The starting design was an antibody Fv modelled against the dinitrogenase iron-molybdenum cofactor biosynthesis protein from Ruminococcus sp.

Target: MKIAVPYLDGKVNPAFGRSRYFKLYDIADGRIVSTAVIDNGGFEHTGLITHLKNNGVTLALVGNIGQHGADAFAEAGIELYTCNSDDADTVVSKYLDGTLELKKELRGCSFAG

Starting design: VH: QVQLKESGPGLVAPSQSLSITCTVSGFSDTGYGVSWIRQPPGKGLEWLGVIGSFGNKYYNSAFLSRLSISKDNSKSQVFLKMNSLQTDDTAIYYCVRRSAGTDQVWGAGTTVTVSS VL: DVLMTQTPLSLPVSLGDQASISCRSSQSLDVGFGPNLLEWYLQKPGQSPQLLIYKVSNRYSGVPDRFSGSGSGTDFTLKINRVEAEDLGLYYCFQTLQFPWTFGGGTKLEIK

Computed backbone of the complex, before any changes:
Amino acid sequence: MKIAVPYLDGKVNPAFGRSRYFKLYDIADGRIVSTAVIDNGGFEHTGLITHLKNNGVTLALVGNIGQHGADAFAEAGIELYTCNSDDADTVVSKYLDGTLELKKELRGCSFAG
Amino acid sequence: QVQLKESGPGLVAPSQSLSITCTVSGFSDTGYGVSWIRQPPGKGLEWLGVIGSFGNKYYNSAFLSRLSISKDNSKSQVFLKMNSLQTDDTAIYYCVRRSAGTDQVWGAGTTVTVSS
Amino acid sequence: DVLMTQTPLSLPVSLGDQASISCRSSQSLDVGFGPNLLEWYLQKPGQSPQLLIYKVSNRYSGVPDRFSGSGSGTDFTLKINRVEAEDLGLYYCFQTLQFPWTFGGGTKLEIK
Repeated sequence: MKIAVPYLDGKVNPAFGRSRYFKLYDIADGRIVSTAVIDNGGFEHTGLITHLKNNGVTLALVGNIGQHGADAFAEAGIELYTCNSDDADTVVSKYLDGTLELKKELRGCSFAG
Repeated sequence: QVQLKESGPGLVAPSQSLSITCTVSGFSDTGYGVSWIRQPPGKGLEWLGVIGSFGNKYYNSAFLSRLSISKDNSKSQVFLKMNSLQTDDTAIYYCVRRSAGTDQVWGAGTTVTVSS
Repeated sequence: DVLMTQTPLSLPVSLGDQASISCRSSQSLDVGFGPNLLEWYLQKPGQSPQLLIYKVSNRYSGVPDRFSGSGSGTDFTLKINRVEAEDLGLYYCFQTLQFPWTFGGGTKLEIK
């Protein structure tokens, strides 16, 4: 399993659709085995989702996303959850231990579809 | 191979405190949550609380005033303390290590009887 | 708190029957487009509970394919296609979306 978050200065970047960087977390045996920060490859919006899929991402944790972005994640077969912005490593670790508080509904779009 | 073992007092008098230790072996104490669950005799499962990898804690509201969960990472141990025990606190107490539904390990449980 | 209601409380079956267990939550478990955080457990007599299904429909490692989960929102179902003797015991649903995490009341799968 590989988890991605949009990444800015150690934190989950709430602006998914224009995030310059993503932090990728390789998960094996229920733990983080490696991490990497990648750039957005010059992509924006739905092109970012294809870029993440091409990097082996299977799950994304994002701050804000609109309906069109969420649909594009579903089409790419990438699981998607939304959460409040916080330290990126903390967010991923809380997801893994089951204590991450997830948003129960989509918000207005920071990522136009 | 990860294993969890609960160690508790067995018999406790009413109004006293319960302390149970969950010892985690065969794994690092980082990156995982430990949850506490109990089962009274002949009844269902009841979630008591969880401590996350960063020490963040959440409790069942019914126990909030008398329950605490803590950990000692250097010993790979997680602790449950419950004050003001009553006879209806008699149960099997379990600790459970979770990792996002992909790796989950239960202890065998420890029976606590609250009786004079 | 999210109340989880299981039905039936007792489900007598013959070996080889299909069994179906319902779990209903008092609040929606929807989180947008991600899978709902709903698990199913089996507790065999004298044993600790064991995870069968996570995120509604994913079988945990080693769980036979005769177990399947489905549902969304407030309504969830565990199905066992052709019950075997090793499937007998207590079944629980469990939600981990919202604190406090809550179990259903349990369903006893037993021989007629």

Plausible as they may look, these structures and binding effects were all computed, not measured. Numbering runs sequentially along each chain rather than by an antibody scheme.

The heavy chain sat against the target helix ending at Asp97 and the nearby loops. Heavy-chain Ser53 and Asn56 hydrogen-bonded to target Asp97 and Thr99, while CDR-H3 reached target Gly30 and Leu96. CDR-L1 lay along the target strand carrying Leu80 and Tyr81, light-chain Lys55 formed a salt bridge with target Glu79, and CDR-L3 met the target loop from Gly98 to Lys104.

## Trial 1: heavy-chain Asp103

Changing heavy-chain aspartate 103 to glutamate was predicted to be neutral. This CDR-H3 aspartate only grazed target Asp29 and Gly30. The longer glutamate rested against both but brought its negative charge close to that of Asp29, so repulsion may have cancelled the added contact. The starting design remained the running best.

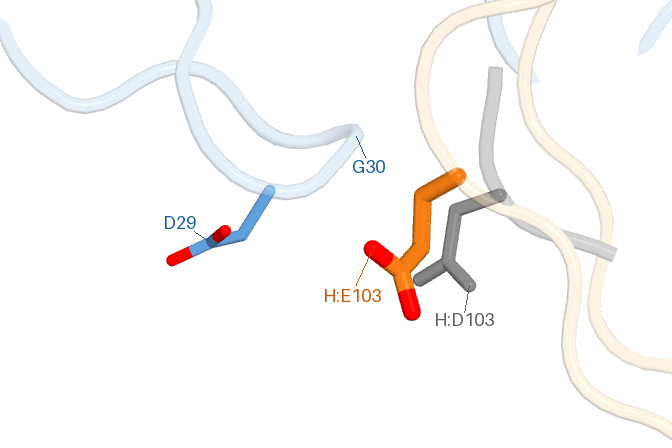
Heavy-chain aspartate 103 (gray) to glutamate (orange), with target Asp29 and Gly30 (blue). Throughout, dashed lines are the polar contacts of just the one model drawn; the text goes by what most predictions agree on, which may be fewer bonds.

## Trial 2: heavy-chain Ala100

Heavy-chain alanine 100 to valine was predicted to improve binding, giving a new running best. Valine kept the backbone hydrogen bond to target Leu96 and the contact with target Tyr95. Nearby, heavy-chain Arg97 gained a hydrogen bond to the target Asp29 backbone, while heavy-chain Ser99 lost its bond to target Gly30. The branched side chain may have favored a useful CDR-H3 shape, though the contacts gave no clear explanation.

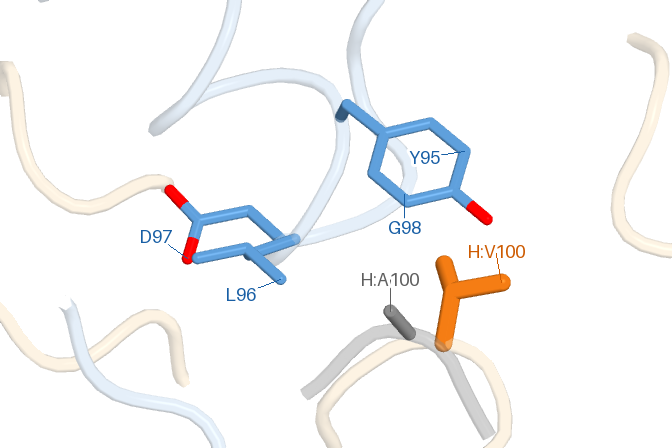
Heavy-chain alanine 100 to valine, with target Tyr95 through Gly98.

## Trial 3: light-chain Gly32

Light-chain glycine 32 to arginine left predicted binding about the same and was not kept. Glycine had skimmed target Lys103 through Glu105. Arginine lay against Lys103 and formed a backbone-to-backbone hydrogen bond with it, but made no salt bridge.

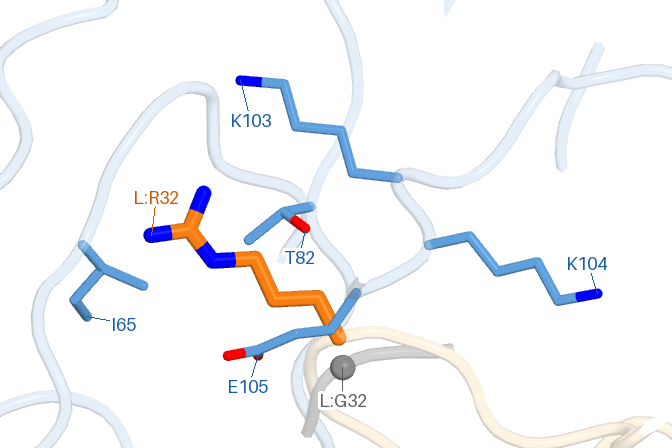
Light-chain glycine 32 to arginine, with target Lys103, Lys104 and Glu105.

## Trial 4: CDR-H2, CDR-H3 and CDR-L1

This trial combined heavy-chain asparagine 56 to aspartate and threonine 102 to tyrosine with light-chain aspartate 30 to leucine and phenylalanine 33 to tyrosine. The set was predicted to impair binding and was dropped.

Heavy-chain position 56 lost its hydrogen bond to target Thr99 and placed a negative charge near target Asp97. Heavy-chain Tyr102 touched target Met1, as threonine had. Light-chain Leu30 had no steady partner, and light-chain Tyr33 hydrogen-bonded to target Gln67 while giving up packing that included target Ile65 and Leu80. Repulsion and lost packing were both plausible costs, but no single mutation could be blamed.

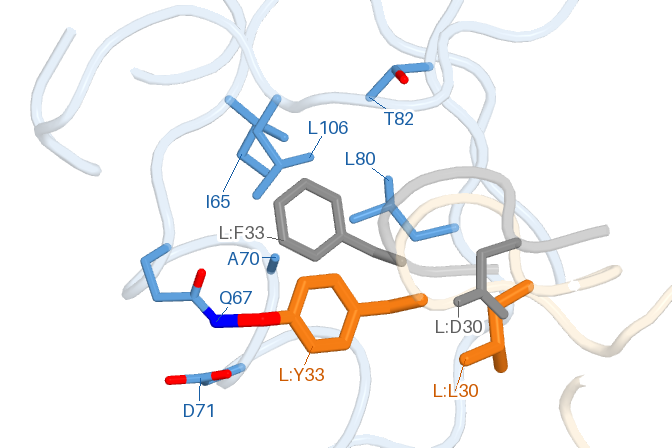
Light-chain phenylalanine 33 to tyrosine and aspartate 30 to leucine, with target Ile65, Gln67, Ala70 and Leu80.

## Trial 5: CDR-H3, CDR-L1 and CDR-L3

Heavy-chain valine 100 to aspartate came with light-chain phenylalanine 33 to valine, proline 35 to tyrosine and leucine 97 to tryptophan. Together they were predicted to be severely damaging and were discarded.

The complex could not be placed reliably, leaving only the old contacts as clues. Heavy-chain Val100 had touched target Tyr95, while light-chain Phe33, Pro35 and Leu97 had met target Leu80, Tyr81 and Lys104, respectively. Altering charge, size and backbone rigidity at these sites may have disrupted the fit.

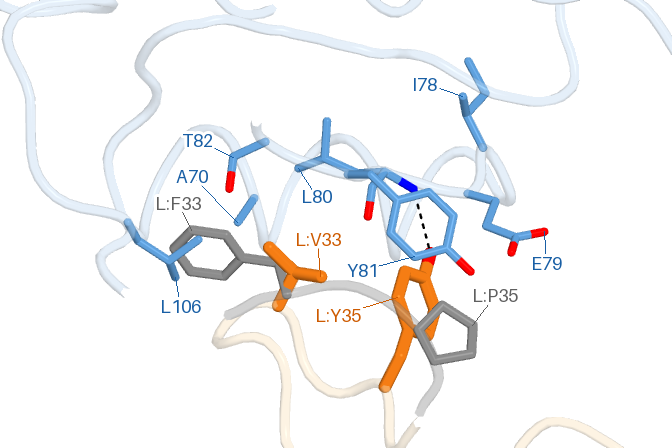
Light-chain phenylalanine 33 to valine and proline 35 to tyrosine, with target Ala70 and Ile78 through Thr82.

## Trial 6: light-chain Leu97

On its own, light-chain leucine 97 to glutamate was predicted to impair binding greatly, so the leucine stayed. It had rested against target Lys104. An acid beside a lysine might look attractive, but no trustworthy arrangement emerged. Lysine also has a long hydrocarbon stem, and this CDR-L3 position may have depended on nonpolar contact with it.

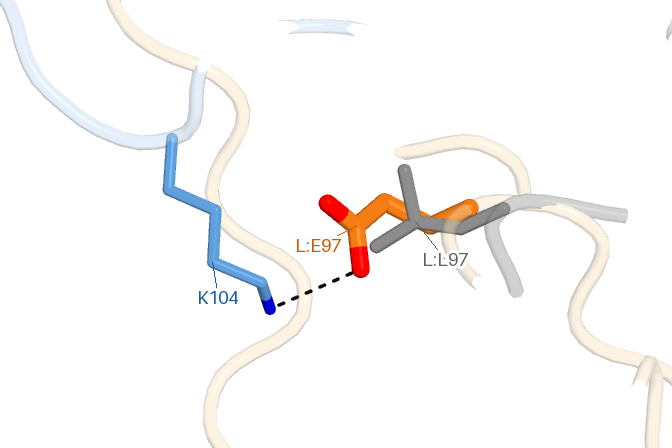
Light-chain leucine 97 to glutamate, with target Lys104.

## Trial 7: heavy-chain Tyr32

Heavy-chain tyrosine 32 to phenylalanine was predicted to be tolerated, without displacing the running best. The CDR-H1 tyrosine had no consistent target contact. Without the hydroxyl, the ring settled against target Gly30 and Arg31, a contact that apparently added little.

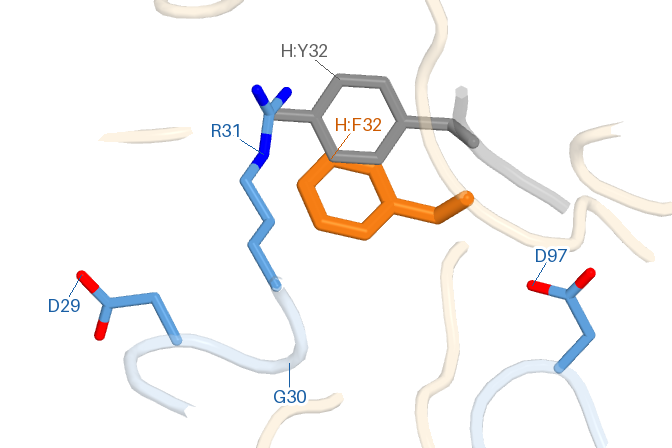
Heavy-chain tyrosine 32 to phenylalanine, with target Asp29, Gly30, Arg31 and Asp97.

## Trial 8: light-chain Asp30

Tried alone, light-chain aspartate 30 to leucine was predicted to make little difference and was set aside. Aspartate had only brushed target Lys104 and Arg107, and leucine made no lasting contact, suggesting that the charge was dispensable. Elsewhere, heavy-chain Arg97 and Asp103 lost their contacts with target Asp29 at no evident net cost.

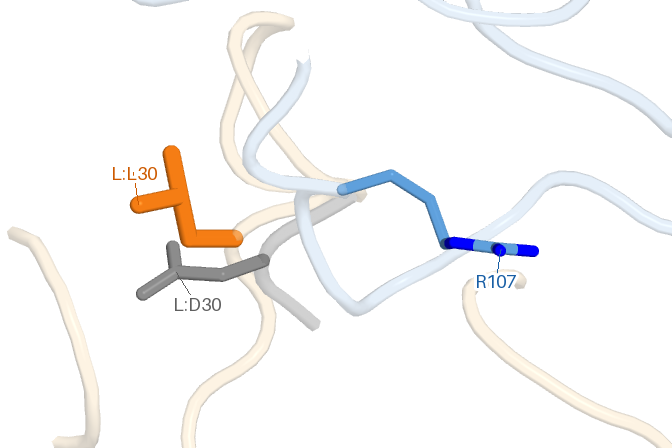
Light-chain aspartate 30 to leucine, with target Arg107.

## Trial 9: heavy-chain loops and light-chain Phe33

Heavy-chain asparagine 56 to aspartate, arginine 98 to methionine and serine 99 to asparagine were combined with light-chain phenylalanine 33 to tyrosine. The predicted effect was neutral, and the running best stood.

Heavy-chain Asp56 again traded a hydrogen bond for a like-charge approach to target Asp97. Heavy-chain Met98 was as peripheral as the arginine, while heavy-chain Asn99 bonded to the backbone of target Gly30 instead of Leu96. Light-chain Tyr33 kept its packing with target Ile65 and Leu80, unlike in trial 4, and hydrogen-bonded to the Ile65 backbone. Gains and losses may have balanced.

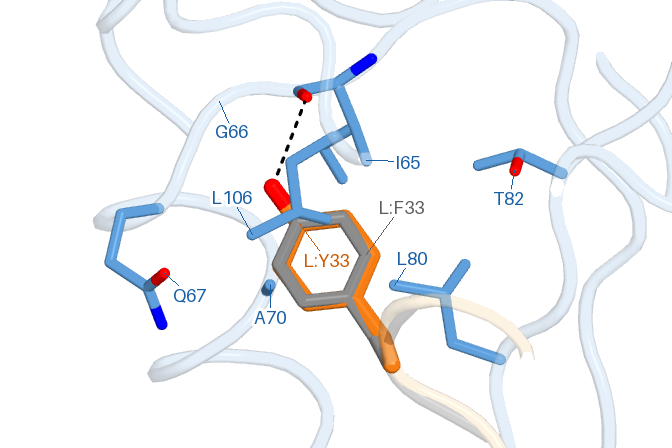
Light-chain phenylalanine 33 to tyrosine, with target Ile65, Gln67, Ala70 and Leu80.

## Trial 10: heavy-chain Tyr58

With heavy-chain tyrosine 58 to asparagine, predicted binding was essentially unchanged, and the mutation was not retained. The ring's contact with target Thr99 disappeared, but heavy-chain Val50, also in CDR-H2, now met that threonine and perhaps compensated.

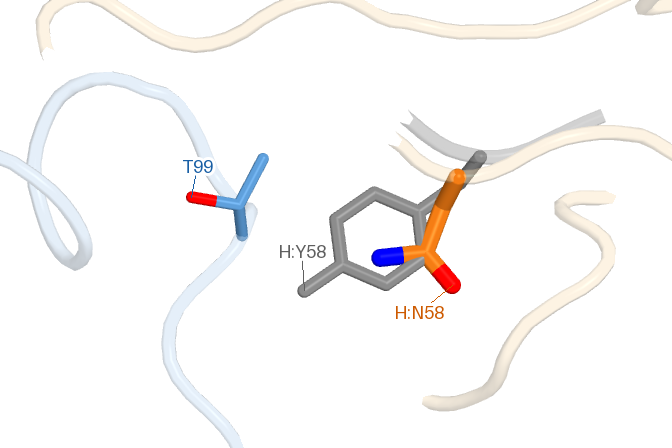
Heavy-chain tyrosine 58 to asparagine, with target Thr99.

## Trial 11: heavy-chain Asp103 again

Heavy-chain aspartate 103 to phenylalanine was predicted to be highly damaging and was dropped. In the running best, aspartate lay against target Asp29. Phenylalanine found no stable partner, and heavy-chain Arg97 and Ser99 lost their hydrogen bonds to the target backbone. Since glutamate had been tolerated, the bulky nonpolar ring may have disturbed how CDR-H3 sat.

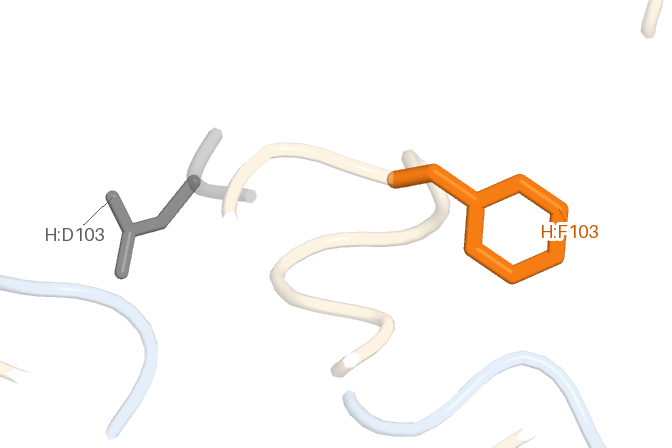
Heavy-chain aspartate 103 to phenylalanine, with the old binder overlaid on the new pose and no target residue near enough to draw.

## Trial 12: CDR-H3 and CDR-L1

Heavy-chain serine 99 to asparagine and glycine 101 to isoleucine were joined by light-chain aspartate 30 to leucine and glycine 32 to arginine. The combination was predicted to be advantageous, and all four entered the running best.

Heavy-chain Asn99 hydrogen-bonded to the backbones of target Gly30 and Leu96, where serine had bonded only to Leu96. Heavy-chain Ile101 touched target Met1, Gly30 and Leu96, where glycine had made no steady contact. Light-chain Leu30 and Arg32 replaced glancing contacts with packing and backbone hydrogen bonds to target Glu105 and Lys103, respectively.

Each light-chain mutation had been neutral alone, and Asn99 had appeared in a neutral set. Ile101 was never isolated, so the gain could have come from it or from cooperation among the mutations.

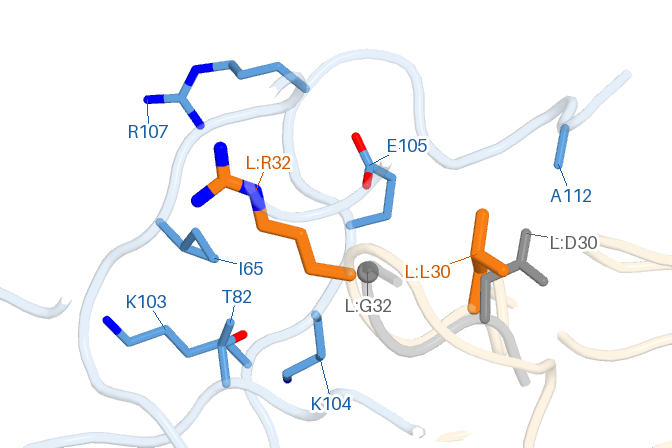
Light-chain glycine 32 to arginine and aspartate 30 to leucine, with target Lys103, Lys104, Glu105 and Arg107.

## Trial 13: heavy-chain Ser28

Heavy-chain serine 28 to lysine was predicted to be tolerated but brought no gain and was not carried forward. Serine had scarcely reached target Arg31. Lysine put a like charge nearby, perhaps harmlessly because a flexible side chain at the rim can stay solvated.

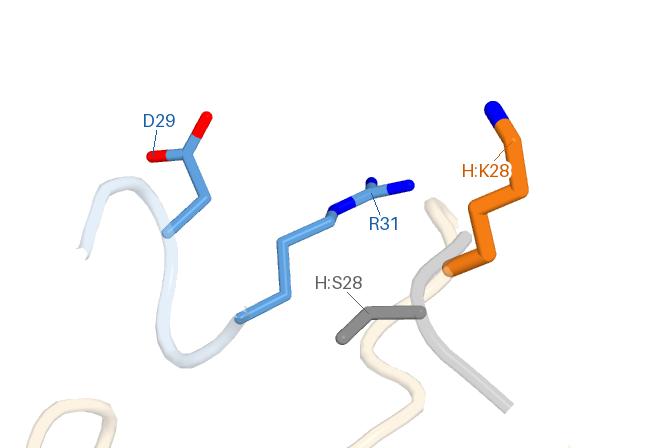
Heavy-chain serine 28 to lysine, with target Asp29 and Arg31.

## Trial 14: heavy-chain Phe54

Mutating heavy-chain phenylalanine 54 to valine was predicted to improve binding, and this variant became the running best. The ring had leaned on target Thr90 and Ser93, whereas valine met Lys94 on the same helix. The smaller side chain may have suited that surface better, although the contact swap alone did not establish why.

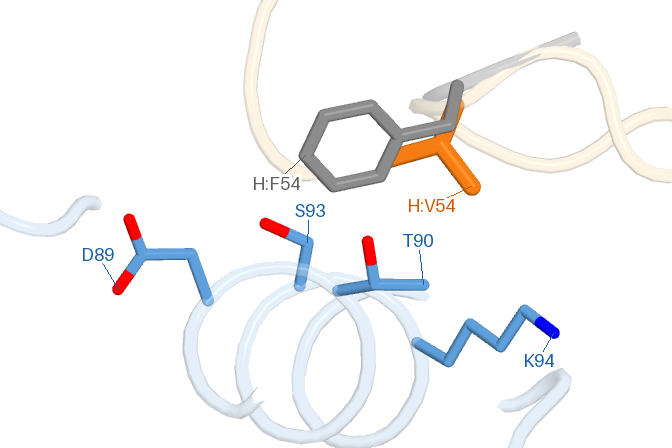
Heavy-chain phenylalanine 54 to valine, with target Asp89, Thr90, Ser93 and Lys94.

## Trial 15: four loops

Heavy-chain phenylalanine 27 to leucine and tyrosine 58 to isoleucine were tried with light-chain valine 31 to leucine and tryptophan 101 to tyrosine. They were predicted to impair binding severely, and none was kept.

Heavy-chain position 27 lost its faint contact with target Asp29 and Arg31, while heavy-chain Ile58 settled against target Thr99. Light-chain Leu31 kept target Tyr81 but exchanged Leu102 for Lys104, and light-chain Tyr101 hydrogen-bonded to the backbone of target Gly98, where tryptophan had packed. Heavy-chain Asn99 and light-chain Leu30 also lost their hydrogen bonds to target Leu96 and Glu105, respectively. This suggested a wider disturbance that could not be pinned on one mutation.

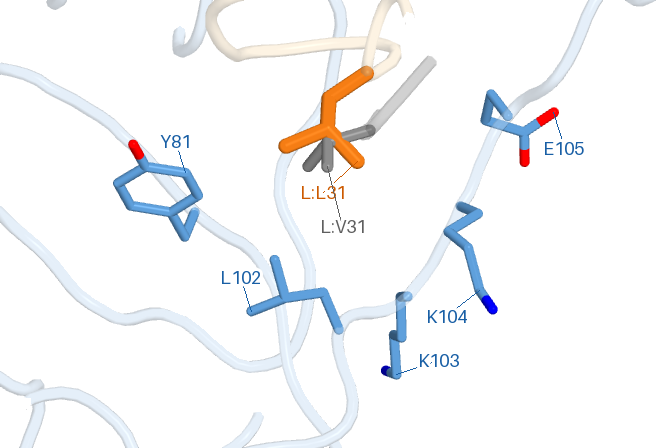
Light-chain valine 31 to leucine, with target Tyr81 and Leu102 through Glu105.

## The overall best

The trial 14 design was the best overall, with a confidently modelled interface and far better predicted binding than the start. It carried heavy-chain Val54, Asn99, Val100 and Ile101, plus light-chain Leu30 and Arg32.

Final design: VH: QVQLKESGPGLVAPSQSLSITCTVSGFSDTGYGVSWIRQPPGKGLEWLGVIGSVGNKYYNSAFLSRLSISKDNSKSQVFLKMNSLQTDDTAIYYCVRRNVITDQVWGAGTTVTVSS VL: DVLMTQTPLSLPVSLGDQASISCRSSQSLLVRFGPNLLEWYLQKPGQSPQLLIYKVSNRYSGVPDRFSGSGSGTDFTLKINRVEAEDLGLYYCFQTLQFPWTFGGGTKLEIK

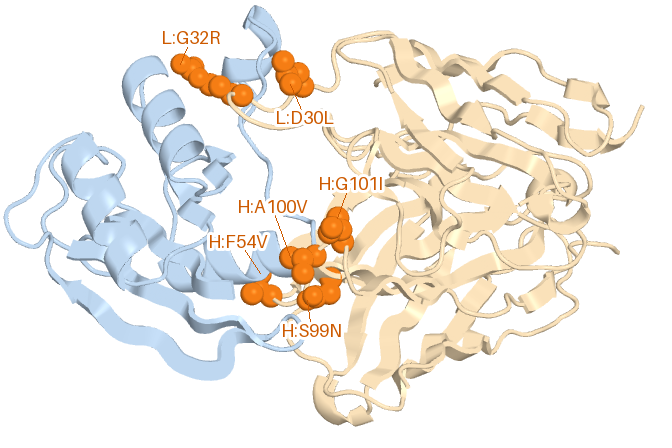
The final complex, with the target pale blue, the binder pale orange and side chains differing from the start as orange spheres.

Against the target helix, the predictions favored compact nonpolar side chains, with valine at heavy-chain 54 and 100 each helping on its own. They also favored a combination that added hydrogen bonds to the target backbone through heavy-chain Asn99 and the main chain of light-chain Leu30 and Arg32. Heavy-chain Ile101 came with that set, though it was not among the final design's main contacts.

The favored designs kept polar heavy-chain Ser53 and Asn56 at target Asp97 and Thr99, and positive light-chain Lys55 opposite target Glu79. Light-chain Val31, Phe33 and Pro35 supplied nonpolar packing around target Leu80 and Tyr81. Light-chain Leu97 and Gln98 met target Lys104, and the aromatic light-chain Phe99 and Trp101 covered target Thr99 and Gly98. Most of these positions were never varied alone.

The predictions argued most clearly against glutamate in place of nonpolar light-chain Leu97, and against phenylalanine at heavy-chain 103, where either acid was tolerated. They also disfavored the sets that replaced several nonpolar contact residues at once, while single changes at heavy-chain 28, 32 and 58 offered little.